Changing a minibinder against a bacterial tetratricopeptide repeat protein

A phenylalanine sits at the end of the target's last helix, just before the chain trails off into a short loop. It marks one edge of a largely helical site that mixes hydrophobic and charged side chains. The target is a bacterial tetratricopeptide repeat protein, or possibly one domain of it, and the binder is a 76-residue miniprotein.

Target sequence: MTAQLSDALHARISDLSEAGNELADDGDLAGAERTWLGAVPLLPEPAVQWEAYTWLWASIGDVRYDQDDFAGAADAFFNALNGAGGIENPFVHFMLGKALLRTDRRPRAIDELLRAYLLDDELFEIDDEGEELLQAMRDFGVRDI

Starting binder: MKKNKSESSEEEEEEELIELIIILLEKNGDYKSLKRALIILKHYEETGRFKDKAFLKKLISVIEKRLRNFDDDDDD

Backbone model:
């Protein structure tokens, strides 16, 4: 049985998430990040039990990545992994792997990319960097990929 | 002393991978998912980056058996 946020709190978190999305769409990545960071403390403790924790940290990681803050992106995606549903989320593993490659943490990056590949190999076809990531995995020694 | 994900993460990553593989096996993962799992487990076998090597060989063996069953019963 999964715990659920109250309707009011869920609506408030969803509104903040959408406000952050709109700021990011308008190119205000720092504003988007601040908005999502402001939403995280609204989650009742322990915050990691909520799927919203996963969504928010994945969103924060994504805009940090787009701003070339790859270490900060990795930190955000590590948080997302700890949230409800995070470990089973191929997108979180995929983006964490990408961020780690950009910070020269290749063995861990390949581990995360392998988990993304296990869960959803289509991400490597859809993402513009996907073939480069597969090649990085092959260069690291992954066979038959 | 706080656990650094980089310092202790290999043990946590190994347990994470095991969890994902077991879930796949319990849900009778499809042929493609099992092939991807085999690719990953063999990578760890070849590189030696899996501490419980006996368990790794067992996982590989279980997945190989499941894949053979797909080859045998595709027309069930």
């Amino acid at each position: 049985m999964t715990a659920q946020l109250s309707d009011a709190l869920h609506a408030r978190i969803s509104d903040l998430s959408e406000a952050g999305n709109e700021l990011a769409d308008d190119g205000d990545l720092a504003g988007a990040e601040r908005t999502w960071l402001g939403a995280v403390p609204l989650l009742p403790e322990p915050a990691v039990q909520w799927e919203a924790y996963t969504w928010l940290w994945a969103s924060i990681g994504d805009v940090r990545y787009d701003q070339d803050d790859f270490a900060g992106a990795a930190d955000a995606f590590f948080n997302a992994l700890n949230g409800a549903g995070g470990i089973e989320n191929p997108f979180v593993h995929f983006m964490l792997g990408k961020a780690l490659l950009r910070t020269d943490r290749r063995p861990r990056a390949i581990d995360e990319l392998l988990r993304a590949y296990l869960l959803d190999d289509e991400l490597f076809e859809i993402d513009d960097e996907g073939e480069e990531l597969l090649q990085a995995m092959r260069d690291f020694g992954v066979r038959d990929i | 002393m706080k656990k650094n994900k980089s310092e202790s993460s290999e043990e946590e990553e190994e347990e994470e991978l095991i969890e994902l593989i077991i879930i796949l096996l319990e849900k009778n993962g499809d042929y493609k998912s099992l092939k991807r799992a085999l690719i990953i487990l063999k990578h760890y076998e070849e590189t030696g980056r899996f501490k419980d090597k006996a368990f790794l060989k067992k996982l590989i063996s279980v997945i190989e058996k499941r894949l053979r069953n797909f080859d045998d019963d595709d027309d069930d």

Every structure and binding change here comes from computation, and none has been measured. Each candidate is made from, and compared with, the template, meaning the best design so far. Residues numbered up to 76 are the binder's, and all higher numbers belong to the target.

1. What does I21K/K32I do to the starting design? I21, in the binder's first helix, rests against the target's L118, while K32, in the second helix, has no lasting contact. Result: The pair is predicted to weaken binding greatly, and the template stays. The candidate cannot be placed on the target with confidence. A charge beside L118 may be costly, but the two changes cannot be separated.

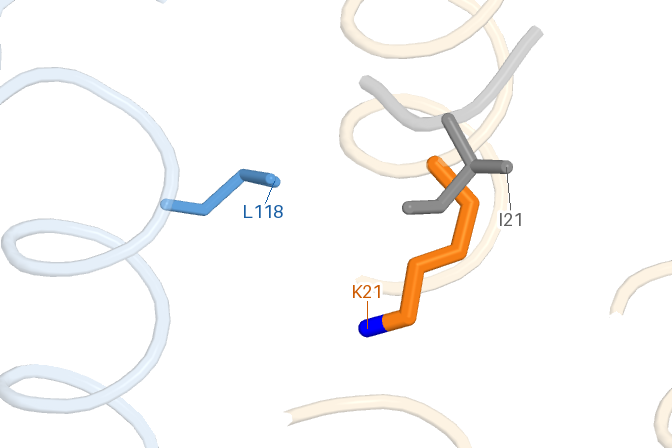
I21K near the target's L118, with the candidate overlaid on the earlier pose; the old side chain is gray, the new one orange and the target blue. Here and below, any dashes link polar atoms that lie close in one sampled model; the discussion ignores those that don't recur across predictions.

2. How does H43R fare? H43, in the second helix, nestles among the target's L114, F140 and V142. Result: Predicted binding weakens sharply, and the change is dropped. Again no reliable pose emerges. A long, charged arginine is probably a poor match for this hydrophobic pocket.

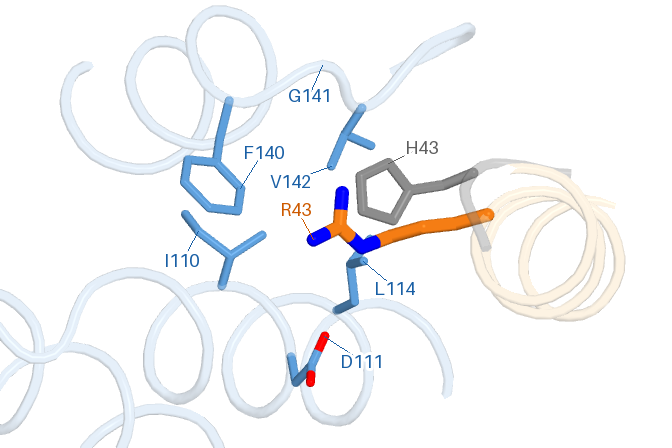
H43R with the target's I110, D111, L114, F140, G141 and V142.

3. What about H43S, which puts a small polar side chain in place of the ring touching L114, F140 and V142? Result: This too is predicted to weaken binding greatly, so H43 stays. Serine reaches only V142, although the binder's R49 now touches F140. It seems that being uncharged is not enough, and that the pocket also needs filling.

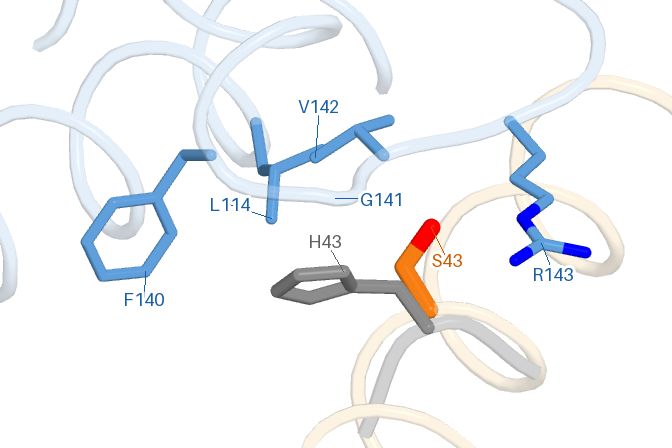
H43S with the target's L114, F140, G141, V142 and R143.

4. What follows from E10R/H43F? E10, in the first helix, has no steady partner, and H43 occupies the pocket beside F140. Result: The pair is predicted to strengthen binding and becomes the template. F43 keeps L114, F140 and V142 and adds I110 and G141, while R10 forms a salt bridge with D111. Nearby, the binder's R49 meets F140, and its Y44 stops packing against D111. A nonpolar ring plausibly suits the pocket, but the new salt bridge may share the credit.

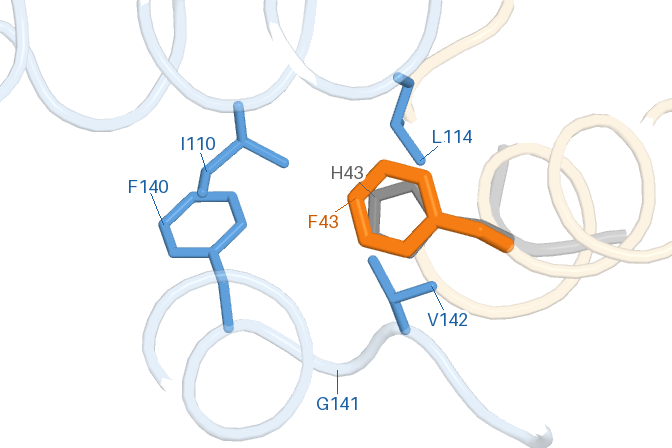
H43F with the target's I110, L114, F140, G141 and V142.

5. Does R36K make a difference? R36, in the second helix, hydrogen-bonds to the backbone of the target's Y117 and L118, lies against Y117 and D121, and forms a salt bridge with D121. Result: Predicted binding is essentially unchanged, and the template is kept. K36 preserves these interactions and also leans on L118. Elsewhere, the binder's K5 reaches F78 and R108, and L20 reaches I87. Either long, positive side chain appears able to serve here.

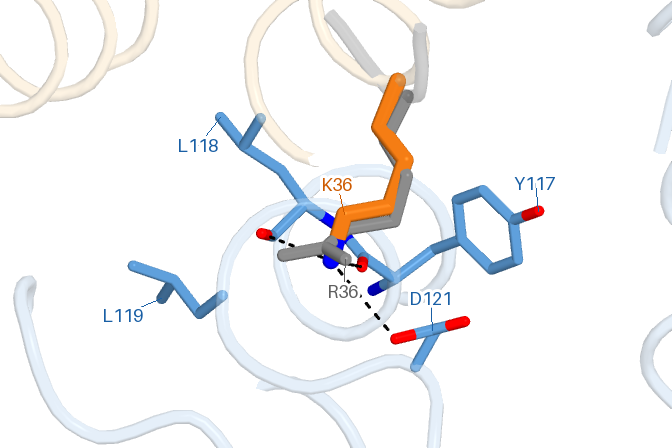
R36K with the target's Y117, L118, L119 and D121.

6. What happens with E16M/R36L? E16, in the first helix, touches the target's I87, and R36 makes its hydrogen bonds and salt bridge around Y117, L118 and D121. Result: The candidate is predicted to weaken binding substantially and is set aside. M16 contacts L81, I87 and R115. L36 lies against Y117, L118 and D121, but has no group to make the polar bonds. Their loss is a likely cause, though E16M may also contribute.

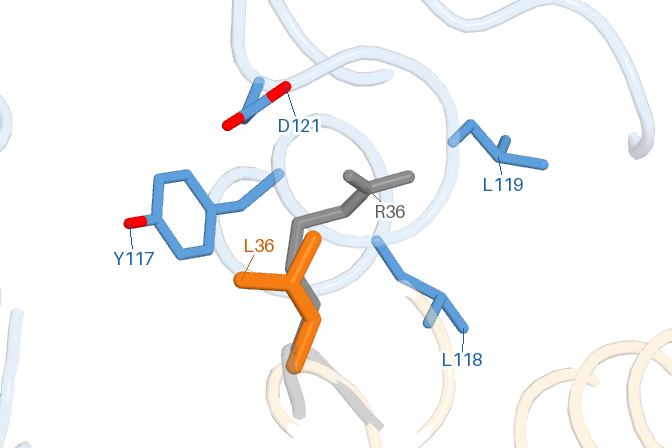
R36L with the target's Y117, L118, L119 and D121.

7. What is the effect of K3D? K3 lies in the binder's N-terminal loop and makes no stable contact. Result: No real change in binding is predicted, so K3 remains. D3 finds no partner either, and the binder's Y44 resumes packing against D111. The charge at position 3 probably lies too far from the target to count.

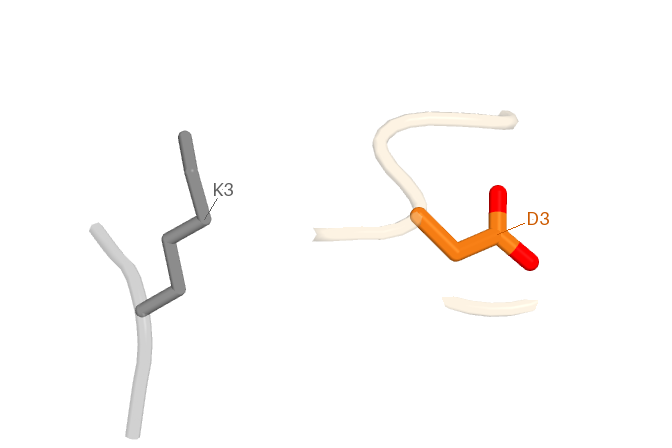
K3D, with the old binder overlaid on the new pose and no target residue near enough to draw.

8. How does E19Y affect the complex? E19 sits in the first helix without a consistent contact. Result: The change is predicted to strengthen binding and is carried forward. Y19 lies against the target's I87 and E88 and hydrogen-bonds to E88. Tyrosine seems to suit this mixed surface, offering a ring to the isoleucine and a hydroxyl to the glutamate. Removing a negative charge near E88 may help as well.

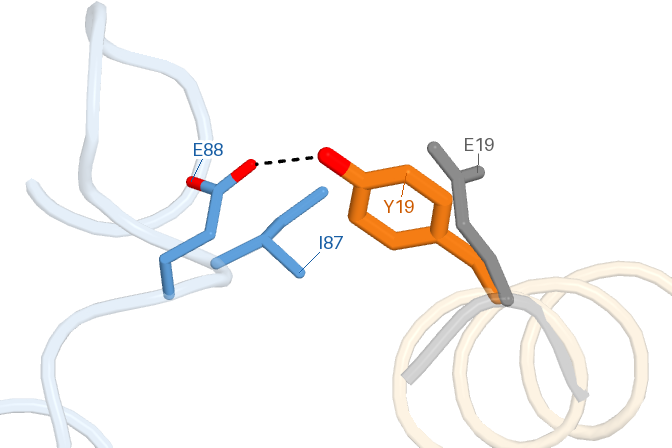
E19Y with the target's I87 and E88.

9. What comes of L24V/R36K? L24, in the first helix, touches the target's L118, and R36 still engages Y117, L118 and D121. Result: Together they are predicted to strengthen binding, and both enter the template. V24 stays against L118, and K36 keeps the polar bonds while also touching L118. F43 registers a contact with I110, whereas I21 loses L118 and I39 loses I145. R36K alone was neutral on an earlier template, which points to L24V or to the combination. The contacts do not clearly explain the gain.

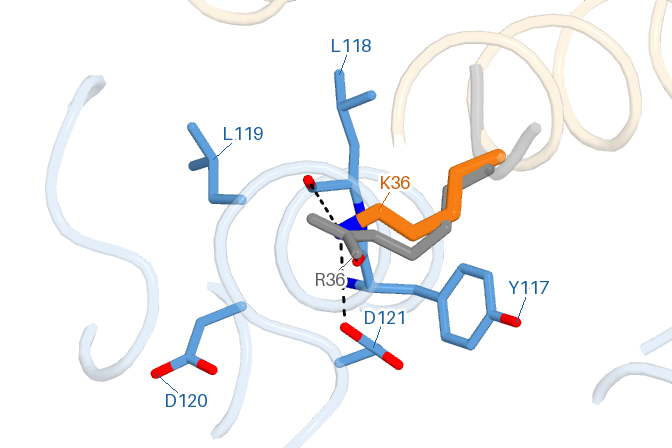
R36K with the target's Y117, L118, L119, D120 and D121.

10. What does D30N/K35R bring? Neither D30, in the loop between the binder's helices, nor K35, in the second helix, holds on to the target. Result: Binding is predicted to stay about level, and neither change is kept. N30 remains unengaged, and R35 only grazes D144, probably too lightly to matter.

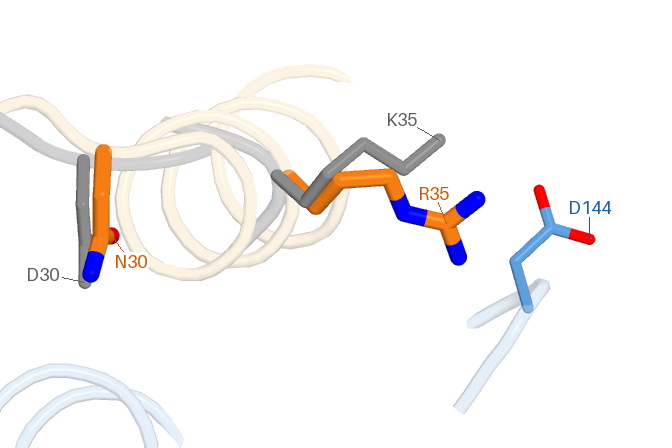
K35R and D30N, shown with the target's D144.

11. What happens on making L20A? L20, in the first helix, sits against the target's R115 and L119. Result: A large weakening of binding is predicted, so the leucine stays. A20 merely brushes R115 and L118. Its methyl group likely leaves a gap where leucine covered L119 and the nonpolar stem of R115.

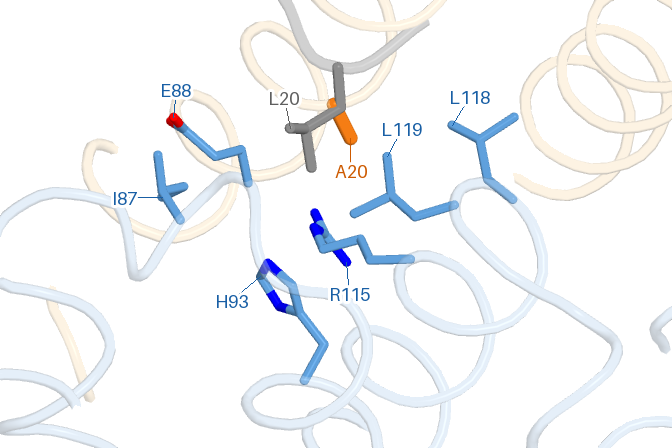
L20A with the target's I87, E88, H93, R115, L118 and L119.

12. How does K3D/E46D compare? In the current template, K3 makes a backbone hydrogen bond with the target's N82. E46, in the second helix, lies along R143 and forms a salt bridge with it. Result: Predicted binding hardly moves, and the template stands. D3 loses the hydrogen bond, and D46 gives up the packing but keeps the salt bridge. The shorter acid appears sufficient to pair with R143.

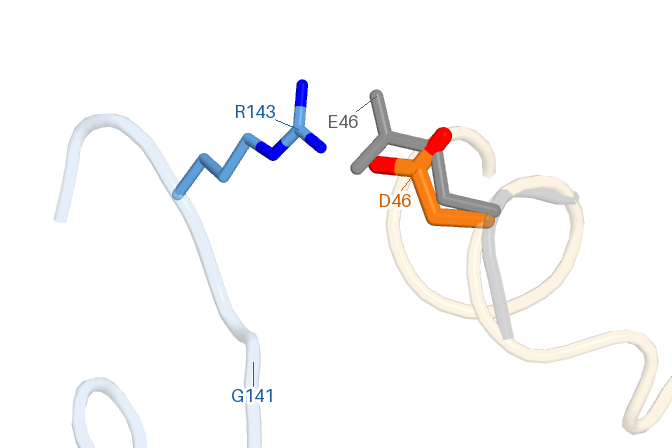
E46D with the target's G141 and R143.

13. Does E14D alter anything? E14 is in the first helix and has no lasting target contact. Result: The change is predicted to be neutral and is not adopted. D14 is equally unengaged, so shortening the side chain while keeping its charge probably leaves the interface undisturbed.

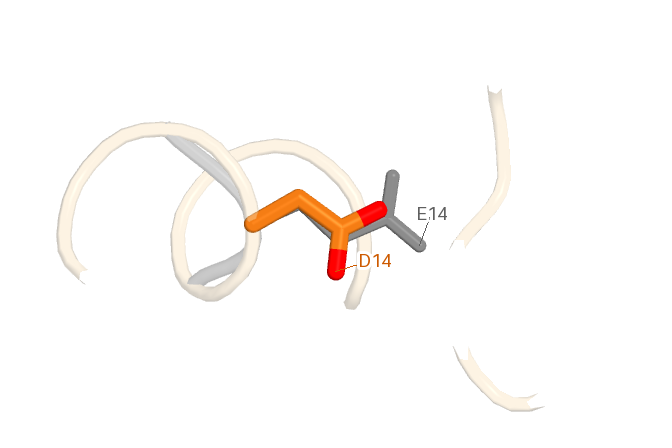
E14D, with no target residue close enough to show.

14. What about K5L/K32H? K5, in the N-terminal loop, touches the target's L81 and N82, and K32 now has a salt bridge with D121. Result: Binding is predicted to be much the same, and the template is retained. L5 instead meets F78 and makes a backbone hydrogen bond with R108. H32 hydrogen-bonds to D121, and the binder's I23 picks up E88. The new contacts may simply offset the old ones.

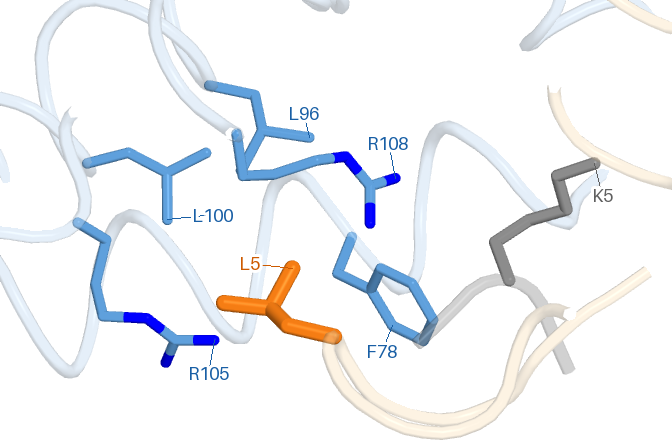
K5L, with the old binder overlaid on the new pose, and the target's F78, L96, L100, R105 and R108.

15. What results from K3D/D73A? K3 has its backbone hydrogen bond with N82, while D73, in the binder's acidic tail, has no steady partner. Result: The pair makes no appreciable difference to predicted binding and is not kept. Neither D3 nor A73 engages the target, suggesting that both positions are peripheral.

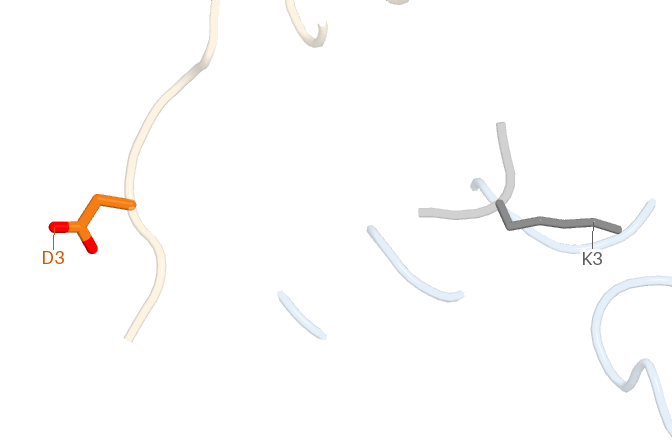
K3D, with the old binder overlaid on the new pose and no target residue in range.

16. What does K3D do by itself on this template, where K3 hydrogen-bonds with N82? Result: Predicted binding is again about the same, and K3 stays. D3 makes no stable contact, so the lost hydrogen bond appears to be worth little.

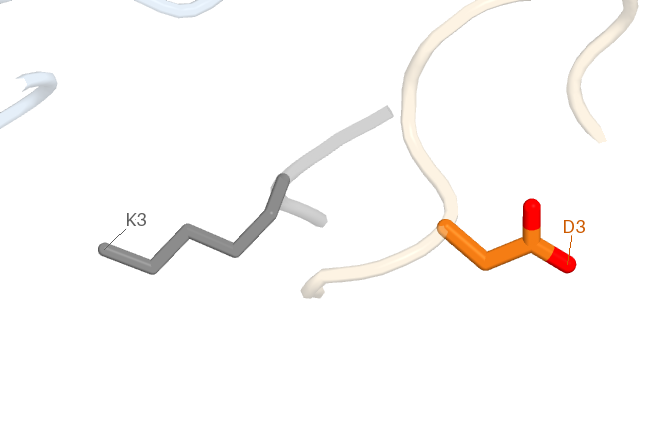
K3D, shown by overlaying the old binder on the new pose, with no target residue nearby.

The best design overall is candidate 9, which carries E10R/E19Y/L24V/R36K/H43F. It is predicted to bind much more strongly than the starting design, and its interface is modelled with confidence.

Final binder: MKKNKSESSREEEEEELIYLIIIVLEKNGDYKSLKKALIILKFYEETGRFKDKAFLKKLISVIEKRLRNFDDDDDD

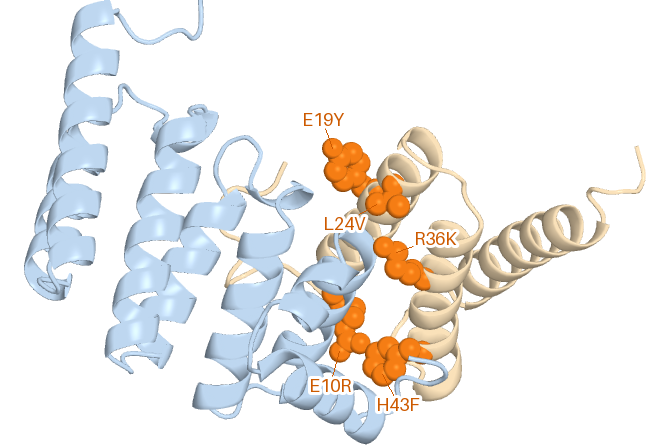
The whole final complex, with the target pale blue, the binder pale orange and the side chains that differ from the start as orange spheres.

For this target, the predictions favor a well-filled hydrophobic center. Binder position 43 suits a ring in the pocket of I110, L114, F140 and V142. Phenylalanine arrived together with R10, whose salt bridge is absent from the final model. Position 20 needs leucine-like bulk against R115 and L119, and position 19 benefits from a tyrosine spanning I87 and E88. V24 and I40 cover L118.

Around that center, the predictions favor complementary polar groups: lysine or arginine at position 36 for D121 and the Y117 and L118 backbone, and an acid of either length at 46 for R143. The final model also pairs the binder's E13 with R108, E16 with R115, and both Y44 and R49 with D111.

The predictions argue against arginine or serine at 43, alanine at 20, and the pairs I21K/K32I and E16M/R36L. The changes tried in the binder's loops and tails make little predicted difference.